# Side-chain requirements of a nanobody interface with transposase OrfD

A binder to this site on the IS66 family transposase OrfD of Oleiphilus messinensis faces a chemically mixed surface. Helices and their connecting loops present aliphatic side chains among amides, charged groups and exposed backbone. Covering the nonpolar parts is favorable, but each polar group stripped of water along the way needs a new partner.

Target sequence: MADKKAYQEWKTKAEQVRQISSDKKLARWQKAHLAGKALMGIDLNGLQSKHRRKFLNTISQINRILANYQLDSFDDYQKISEDELSEIIRLLKALTPP

Starting nanobody sequence: QVQLVESGGGSVQAGGSLRLSCAASGNNLSYYNSGWFRQAPGKEREGVAALFFGGSVTYYADSVKGRFTVSLDNAKNTVYLQMNSLKPEDTALYYCAAKRPSLYTRRILSSEYTYWGQGTQVTVSA

Here is the predicted structure of the unmutated complex.
Amino acid sequence: MADKKAYQEWKTKAEQVRQISSDKKLARWQKAHLAGKALMGIDLNGLQSKHRRKFLNTISQINRILANYQLDSFDDYQKISEDELSEIIRLLKALTPP
Amino acid sequence: QVQLVESGGGSVQAGGSLRLSCAASGNNLSYYNSGWFRQAPGKEREGVAALFFGGSVTYYADSVKGRFTVSLDNAKNTVYLQMNSLKPEDTALYYCAAKRPSLYTRRILSSEYTYWGQGTQVTVSA
Repeated sequence: MADKKAYQEWKTKAEQVRQISSDKKLARWQKAHLAGKALMGIDLNGLQSKHRRKFLNTISQINRILANYQLDSFDDYQKISEDELSEIIRLLKALTPP
Repeated sequence: QVQLVESGGGSVQAGGSLRLSCAASGNNLSYYNSGWFRQAPGKEREGVAALFFGGSVTYYADSVKGRFTVSLDNAKNTVYLQMNSLKPEDTALYYCAAKRPSLYTRRILSSEYTYWGQGTQVTVSA
């Protein structure tokens, strides 16, 4: 059963991702890190299975990129290539509620 | 809400193997990051192995790489830690833990994990 609260949380977090992604004061590595952190807060248990699968598949793609880097701290996102940072941000922005 | 119960701890001689199990109830572990922490007497709790988002990306502490394997059995809703070539330095109380999915990092902080088991003791004698 879908949980209205979980979908409202998703809507809120997706708006945060959009705001972070368009913030001209942030470097691309900061956008990727902050937008990714925003999505950590979503309670997947309240979503329908297809939407949980969408989240897990997208996060899995991002994490396969990130696993190629030694990311011990937030500043280490500076090690990520600009092309891969752009892809991470694109994937995060694509996680939109129905 | 997920509840975690560890099992499989015990005593073994150096060079031996143990498999720890962490059975989850309440929710599907594939919806979480899950992993194993350990704490030896007088030391801080440290991350040993972690699964990101139900198993597709793994982390291992340098001290256990090549010897320990973490895995998830979705059908049993159970995460395992296979520990091979055990050393006396591996002696510790081992905890299973879980948190909401996150992006990959080598910085595995116990403070970020929300759900914890009671721990299972592993003792490795020389």

All structures and outcomes are computed rather than measured, with changes in binding reflecting how a structure prediction model rates each variant's interface. Numbering is sequential along each chain and follows no antibody scheme. Target residues are labelled as such, and all others belong to the nanobody, whose binding loops are CDR1, CDR2 and CDR3. Each trial modifies the best design so far, called the parent, and is compared with it.

1. Phe53Glu ranks higher and becomes the parent. In CDR2, the phenylalanine lies against target Leu56 and Ile59. Glutamate keeps target Ile59, reaches target Ser60 and hydrogen-bonds to target Asn63, while Arg106 gains a hydrogen bond to target Gln70. A polar side chain may suit this partly polar helix better than a large ring.

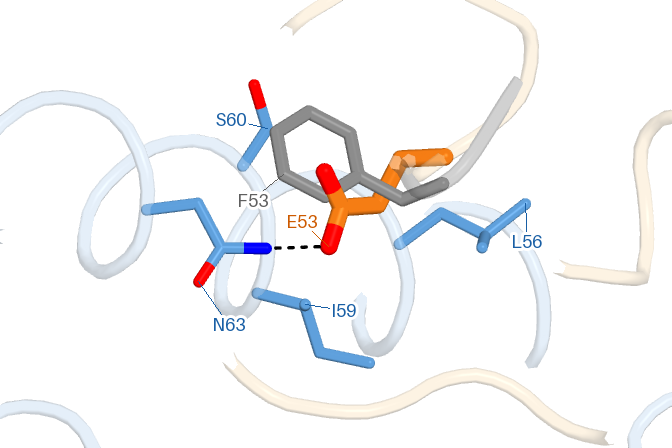
Phe53Glu, with the old side chain in gray, the new one in orange, and target Leu56, Ile59, Ser60 and Asn63 in blue. Each close-up shows one of several predicted models, with close polar atoms joined by dashes; some don't hold up in repeat predictions, and the text doesn't count them.

2. Arg106Val is predicted to bind far worse. The CDR3 arginine forms a salt bridge with target Asp72, a hydrogen bond with target Gln70 and a backbone-to-backbone hydrogen bond with target Leu71. The variant cannot be placed reliably, perhaps because valine lacks polar groups and its branching disturbs the backbone pairing.

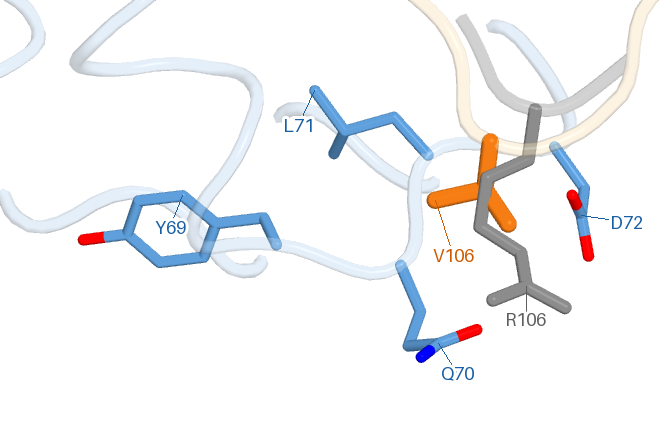
Arg106Val beside target Tyr69, Gln70, Leu71 and Asp72.

3. With Glu53Pro+Gly54Ala, computed binding goes up, and both mutations pass into the new parent. Proline contacts only target Ile59, and alanine grazes target Ser60, where glycine has no steady contact. Tyr31 gains contact with target Leu56, although hydrogen bonds from Asn27 to target Asn45 and from the Ser102 backbone to target Asn63 disappear. Both mutations may stiffen CDR2, but their contributions are not separated here.

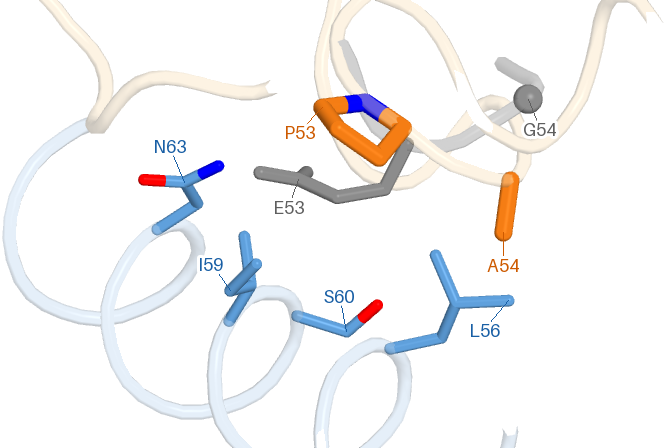
Glu53Pro+Gly54Ala beside target Leu56, Ile59, Ser60 and Asn63.

4. Phe52Val ranks lower. Valine meets target Asn63 more fully than phenylalanine does, and Asn27 and Ser56 gain hydrogen bonds. However, Pro101 and Thr105 lose theirs to the backbone of target Gly41 and Leu71, respectively, suggesting that the CDR2 ring helps position CDR3.

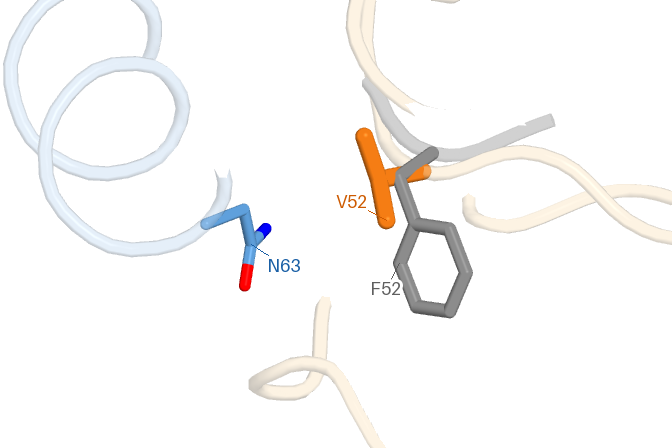
Phe52Val beside target Asn63.

5. Arg106Trp is expected to be a much weaker binder. Tryptophan rests against target Leu71 and Asp72 but makes neither the backbone hydrogen bond nor the salt bridge. New hydrogen bonds from Asn27, Ala54 and Gly55 apparently cannot compensate.

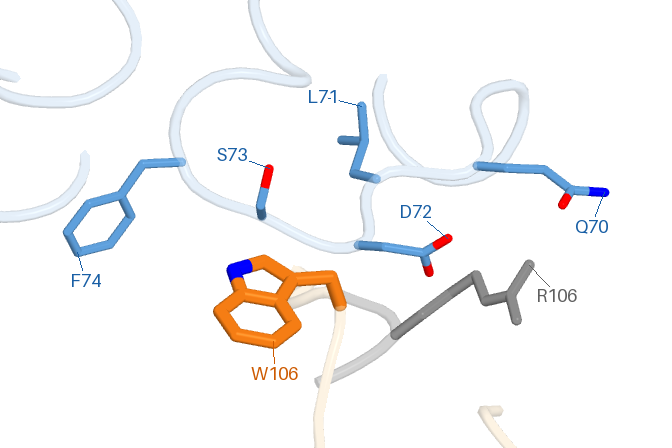
Arg106Trp beside target residues Gln70 through Phe74.

6. Thr105Met+Arg106Ser ranks about the same, and the parent is retained. Methionine trades threonine's hydrogen bond to the target Leu71 backbone for contact with target Leu71, Ser73 and Phe74. Serine loses the salt bridge but preserves the backbone pairing and adds hydrogen bonds to the backbone of target Tyr69 and Leu71. The salt bridge thus seems replaceable, at least in this combination.

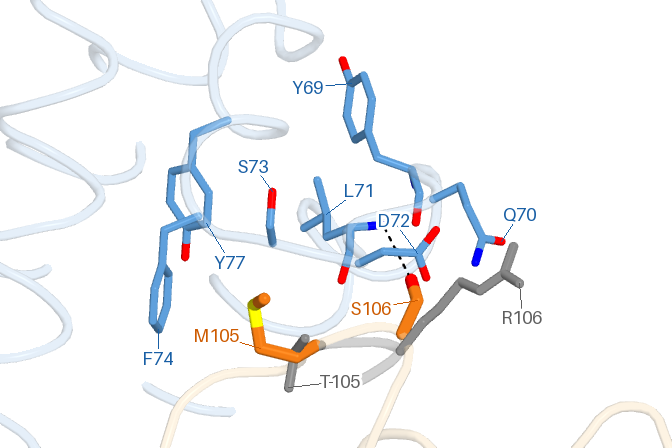
Thr105Met+Arg106Ser beside target residues Tyr69 through Phe74 and Tyr77.

7. Computed binding falls steeply with Tyr104Asp. The tyrosine lies across target Asn63, Leu66 and Ala67, and its backbone hydrogen-bonds to the first of these. No dependable structure emerges for the variant, but a short carboxylate is probably a poor cover for this largely nonpolar patch.

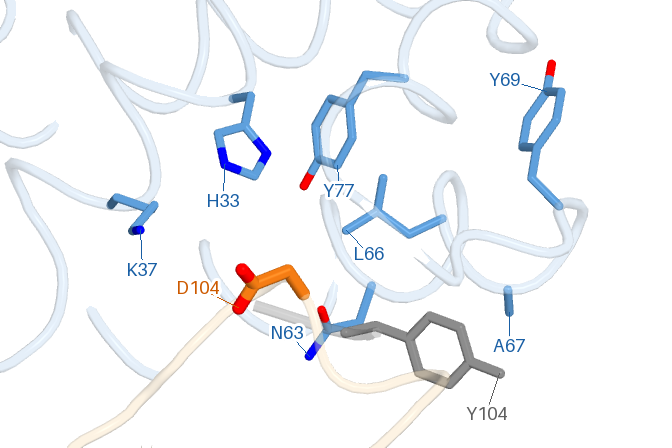
Tyr104Asp near target Asn63, Leu66, Ala67 and Tyr69.

8. Arg106Tyr is predicted to bind worse. Tyrosine keeps the backbone hydrogen bond with target Leu71, and Arg107 takes over the salt bridge to target Asp72. These interactions may explain why the penalty is smaller than with tryptophan.

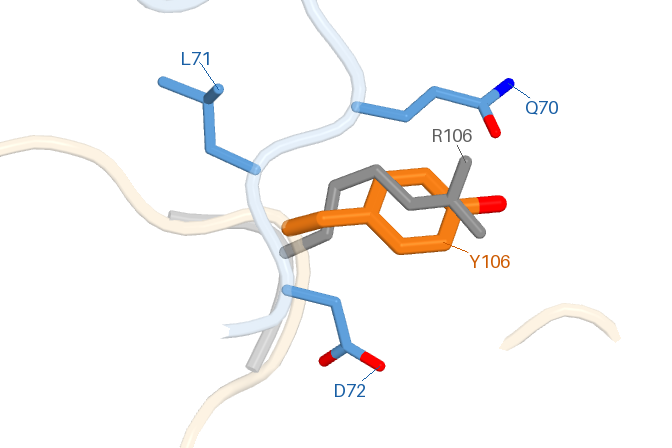
Arg106Tyr beside target Gln70, Leu71 and Asp72.

9. Arg100Gly+Thr105Ser is predicted to be harmful. Serine preserves threonine's hydrogen bond, whereas glycine gives up arginine's contact with target Asp43 and its hydrogen bond to the target Gly41 backbone. Pro101 also loses its backbone bond to that residue. The contacts implicate Arg100Gly, although it is not tested alone.

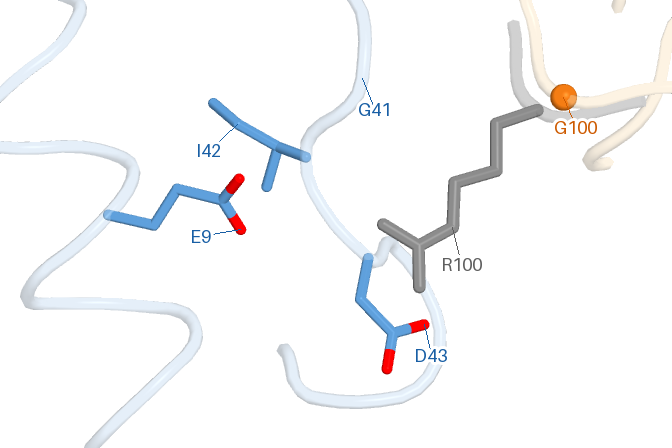
Arg100Gly beside target Glu9, Gly41, Ile42 and Asp43.

10. Tyr104His ranks far lower. Histidine keeps the backbone hydrogen bond and touches the same target residues, Asn63, Leu66 and Ala67, so the contacts do not explain the loss. Taken with the aspartate result, it suggests that this position needs a larger, less polar ring.

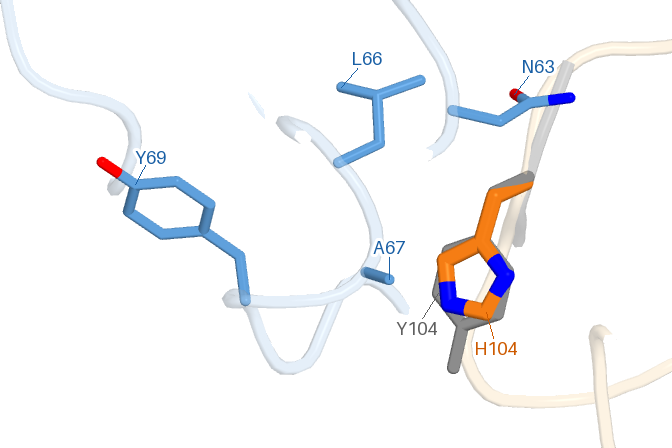
Tyr104His beside target Asn63, Leu66, Ala67 and Tyr69.

11. With Pro53Phe, computed binding goes down. Phenylalanine reaches target Leu44, Phe55 and Leu56 in addition to target Ile59, so broader contact does not ensure improvement. Because Ala54 is unchanged, this comparison isolates an advantage of proline over phenylalanine, plausibly its restraint of the loop.

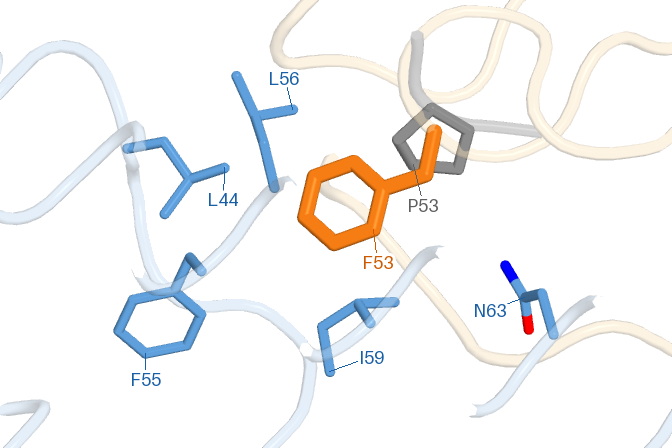
Pro53Phe beside target Leu44, Phe55, Leu56, Ile59 and Asn63.

12. Tyr32Trp+Phe52Leu is expected to give a far weaker binder. In CDR1, tryptophan loses tyrosine's hydrogen bond to target Asn45, while leucine, like phenylalanine, only brushes target Asn63. The backbone bond between Pro101 and target Gly41 disappears, as with Phe52Val, so either mutation could contribute.

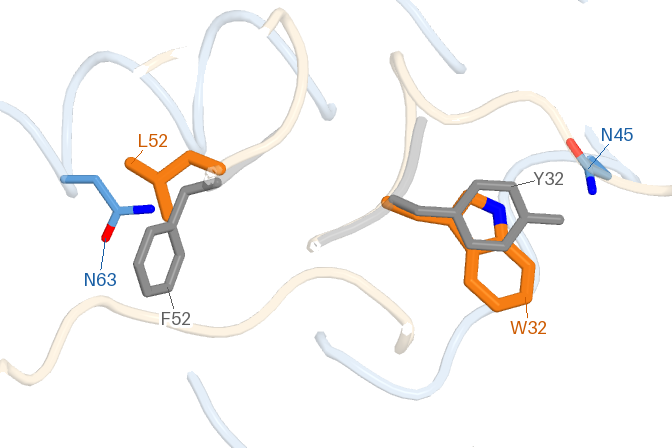
Tyr32Trp+Phe52Leu with target Asn45 and Asn63.

13. Leu103Lys is predicted to be very harmful. The leucine sits among target Gly36, Met40, Ile62 and Leu66, a nonpolar setting in which burying a charge is likely to be costly. The variant's placement is too uncertain to assign new contacts.

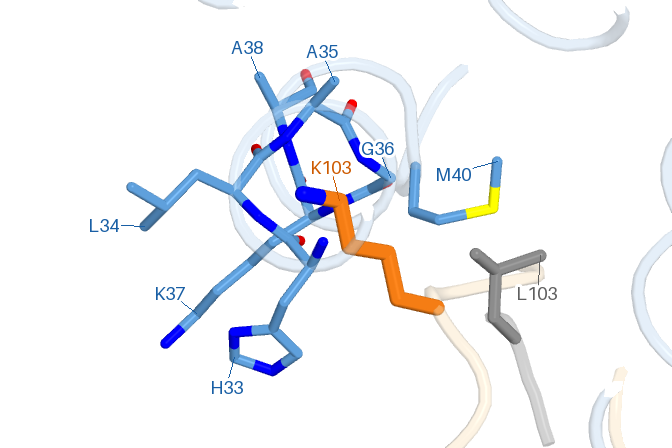
Leu103Lys, laid onto the parent's pose, near target Gly36, Lys37 and Met40.

14. Val57Ile+Leu103Ser ranks much lower. Isoleucine retains valine's contacts with target Asn63 and Ala67, but serine only skims the surface that leucine covers. Pro101 also leaves target Leu44, and Thr105 loses its hydrogen bond. Loss of hydrophobic bulk at position 103 is the likelier cause, though the pairing leaves this unproven.

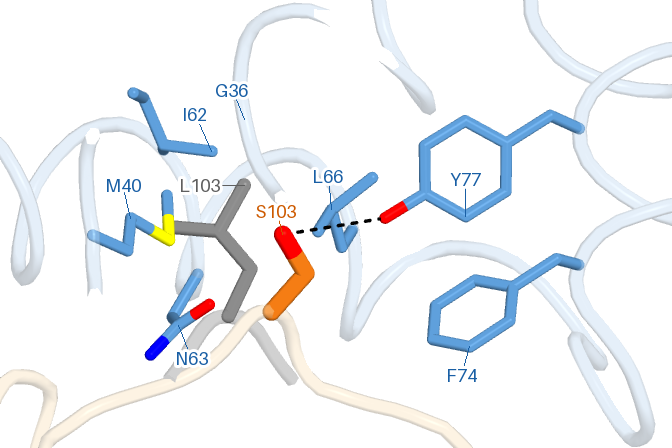
Leu103Ser near target Gly36, Met40, Ile62 and Leu66.

15. Pro53Phe+Ile108Leu is predicted to bind far worse. In the parent, Pro53 touches target Ile59 and Ile108 has no lasting target contact; the variant yields no trustworthy arrangement. The drop exceeds that of Pro53Phe alone, suggesting an indirect cost of Ile108Leu in this background.

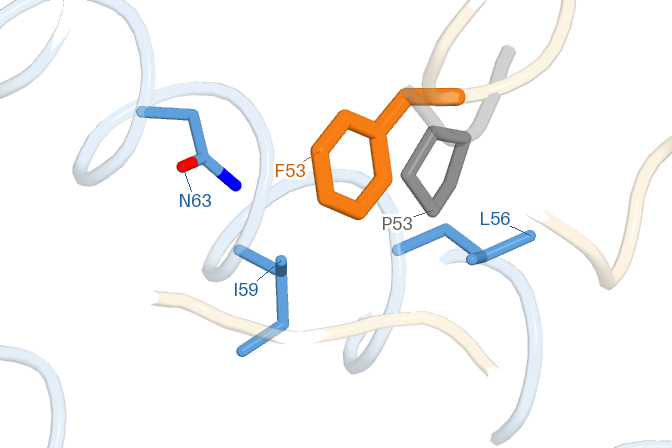
Pro53Phe beside target Leu56, Ile59 and Asn63.

16. Ile108Leu+Ser111Gly lowers computed binding. Neither CDR3 position steadily touches the target before or after, and Asn27 even gains a hydrogen bond to target Asn45. The contacts offer no explanation, though altered loop shape or flexibility is possible.

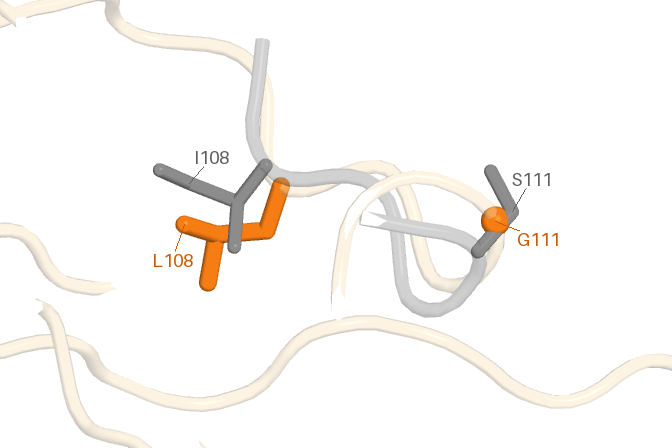
Ile108Leu+Ser111Gly, with no target residue close enough to draw.

17. Tyr31Asp+Leu103Ser ranks far below the parent. Tyr31 in CDR1 contacts target Leu44, Asn45 and Leu56 and hydrogen-bonds to target Arg52, while Leu103 covers its nonpolar patch. The variant cannot be positioned with confidence. Both replacements are small and polar and probably sacrifice packing, but their shares of the loss are unknown.

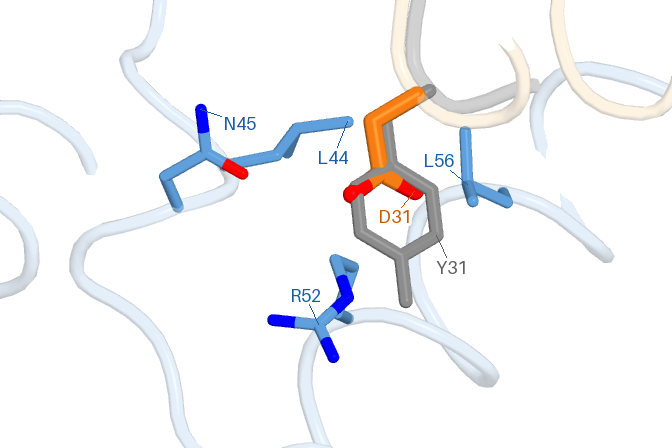
Tyr31Asp beside target Leu44, Asn45, Arg52 and Leu56.

The best design overall comes from trial 3 and differs from the start by Phe53Pro+Gly54Ala. It ranks far higher than the starting nanobody, and its interface is predicted with moderate confidence.

Final nanobody sequence: QVQLVESGGGSVQAGGSLRLSCAASGNNLSYYNSGWFRQAPGKEREGVAALFPAGSVTYYADSVKGRFTVSLDNAKNTVYLQMNSLKPEDTALYYCAAKRPSLYTRRILSSEYTYWGQGTQVTVSA

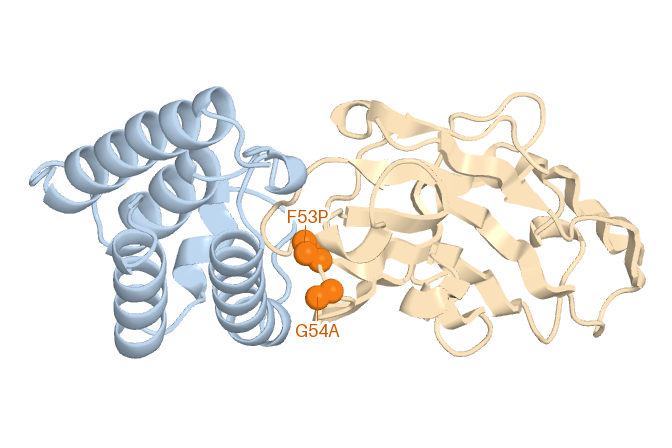
The final complex, with the target in pale blue, the nanobody in pale orange and the side chains that differ from the start as orange spheres.

The predictions favor a binder that holds this target chiefly through CDR3, with a hydrophobic leucine at 103 and tyrosine at 104. Around these, Arg100 and Pro101 hydrogen-bond to the backbone of target Gly41, and Thr105 and Arg106 to that of target Leu71. Position 106 favors arginine, which also pairs with target Asp72, although serine together with Met105 is predicted to be harmless. In CDR2 the preference is for proline at 53, accompanied by Ala54, and for keeping Phe52. Tyr31 and Tyr32 in CDR1 also appear worth retaining, though the evidence comes only from paired mutations.

The predictions disfavor charged or small polar residues at 103, aspartate or histidine at 104, and valine or bulky aromatics at 106. They also argue for caution at positions with little or no target contact, such as 52, 108 and 111, which may help hold the binding loops in shape.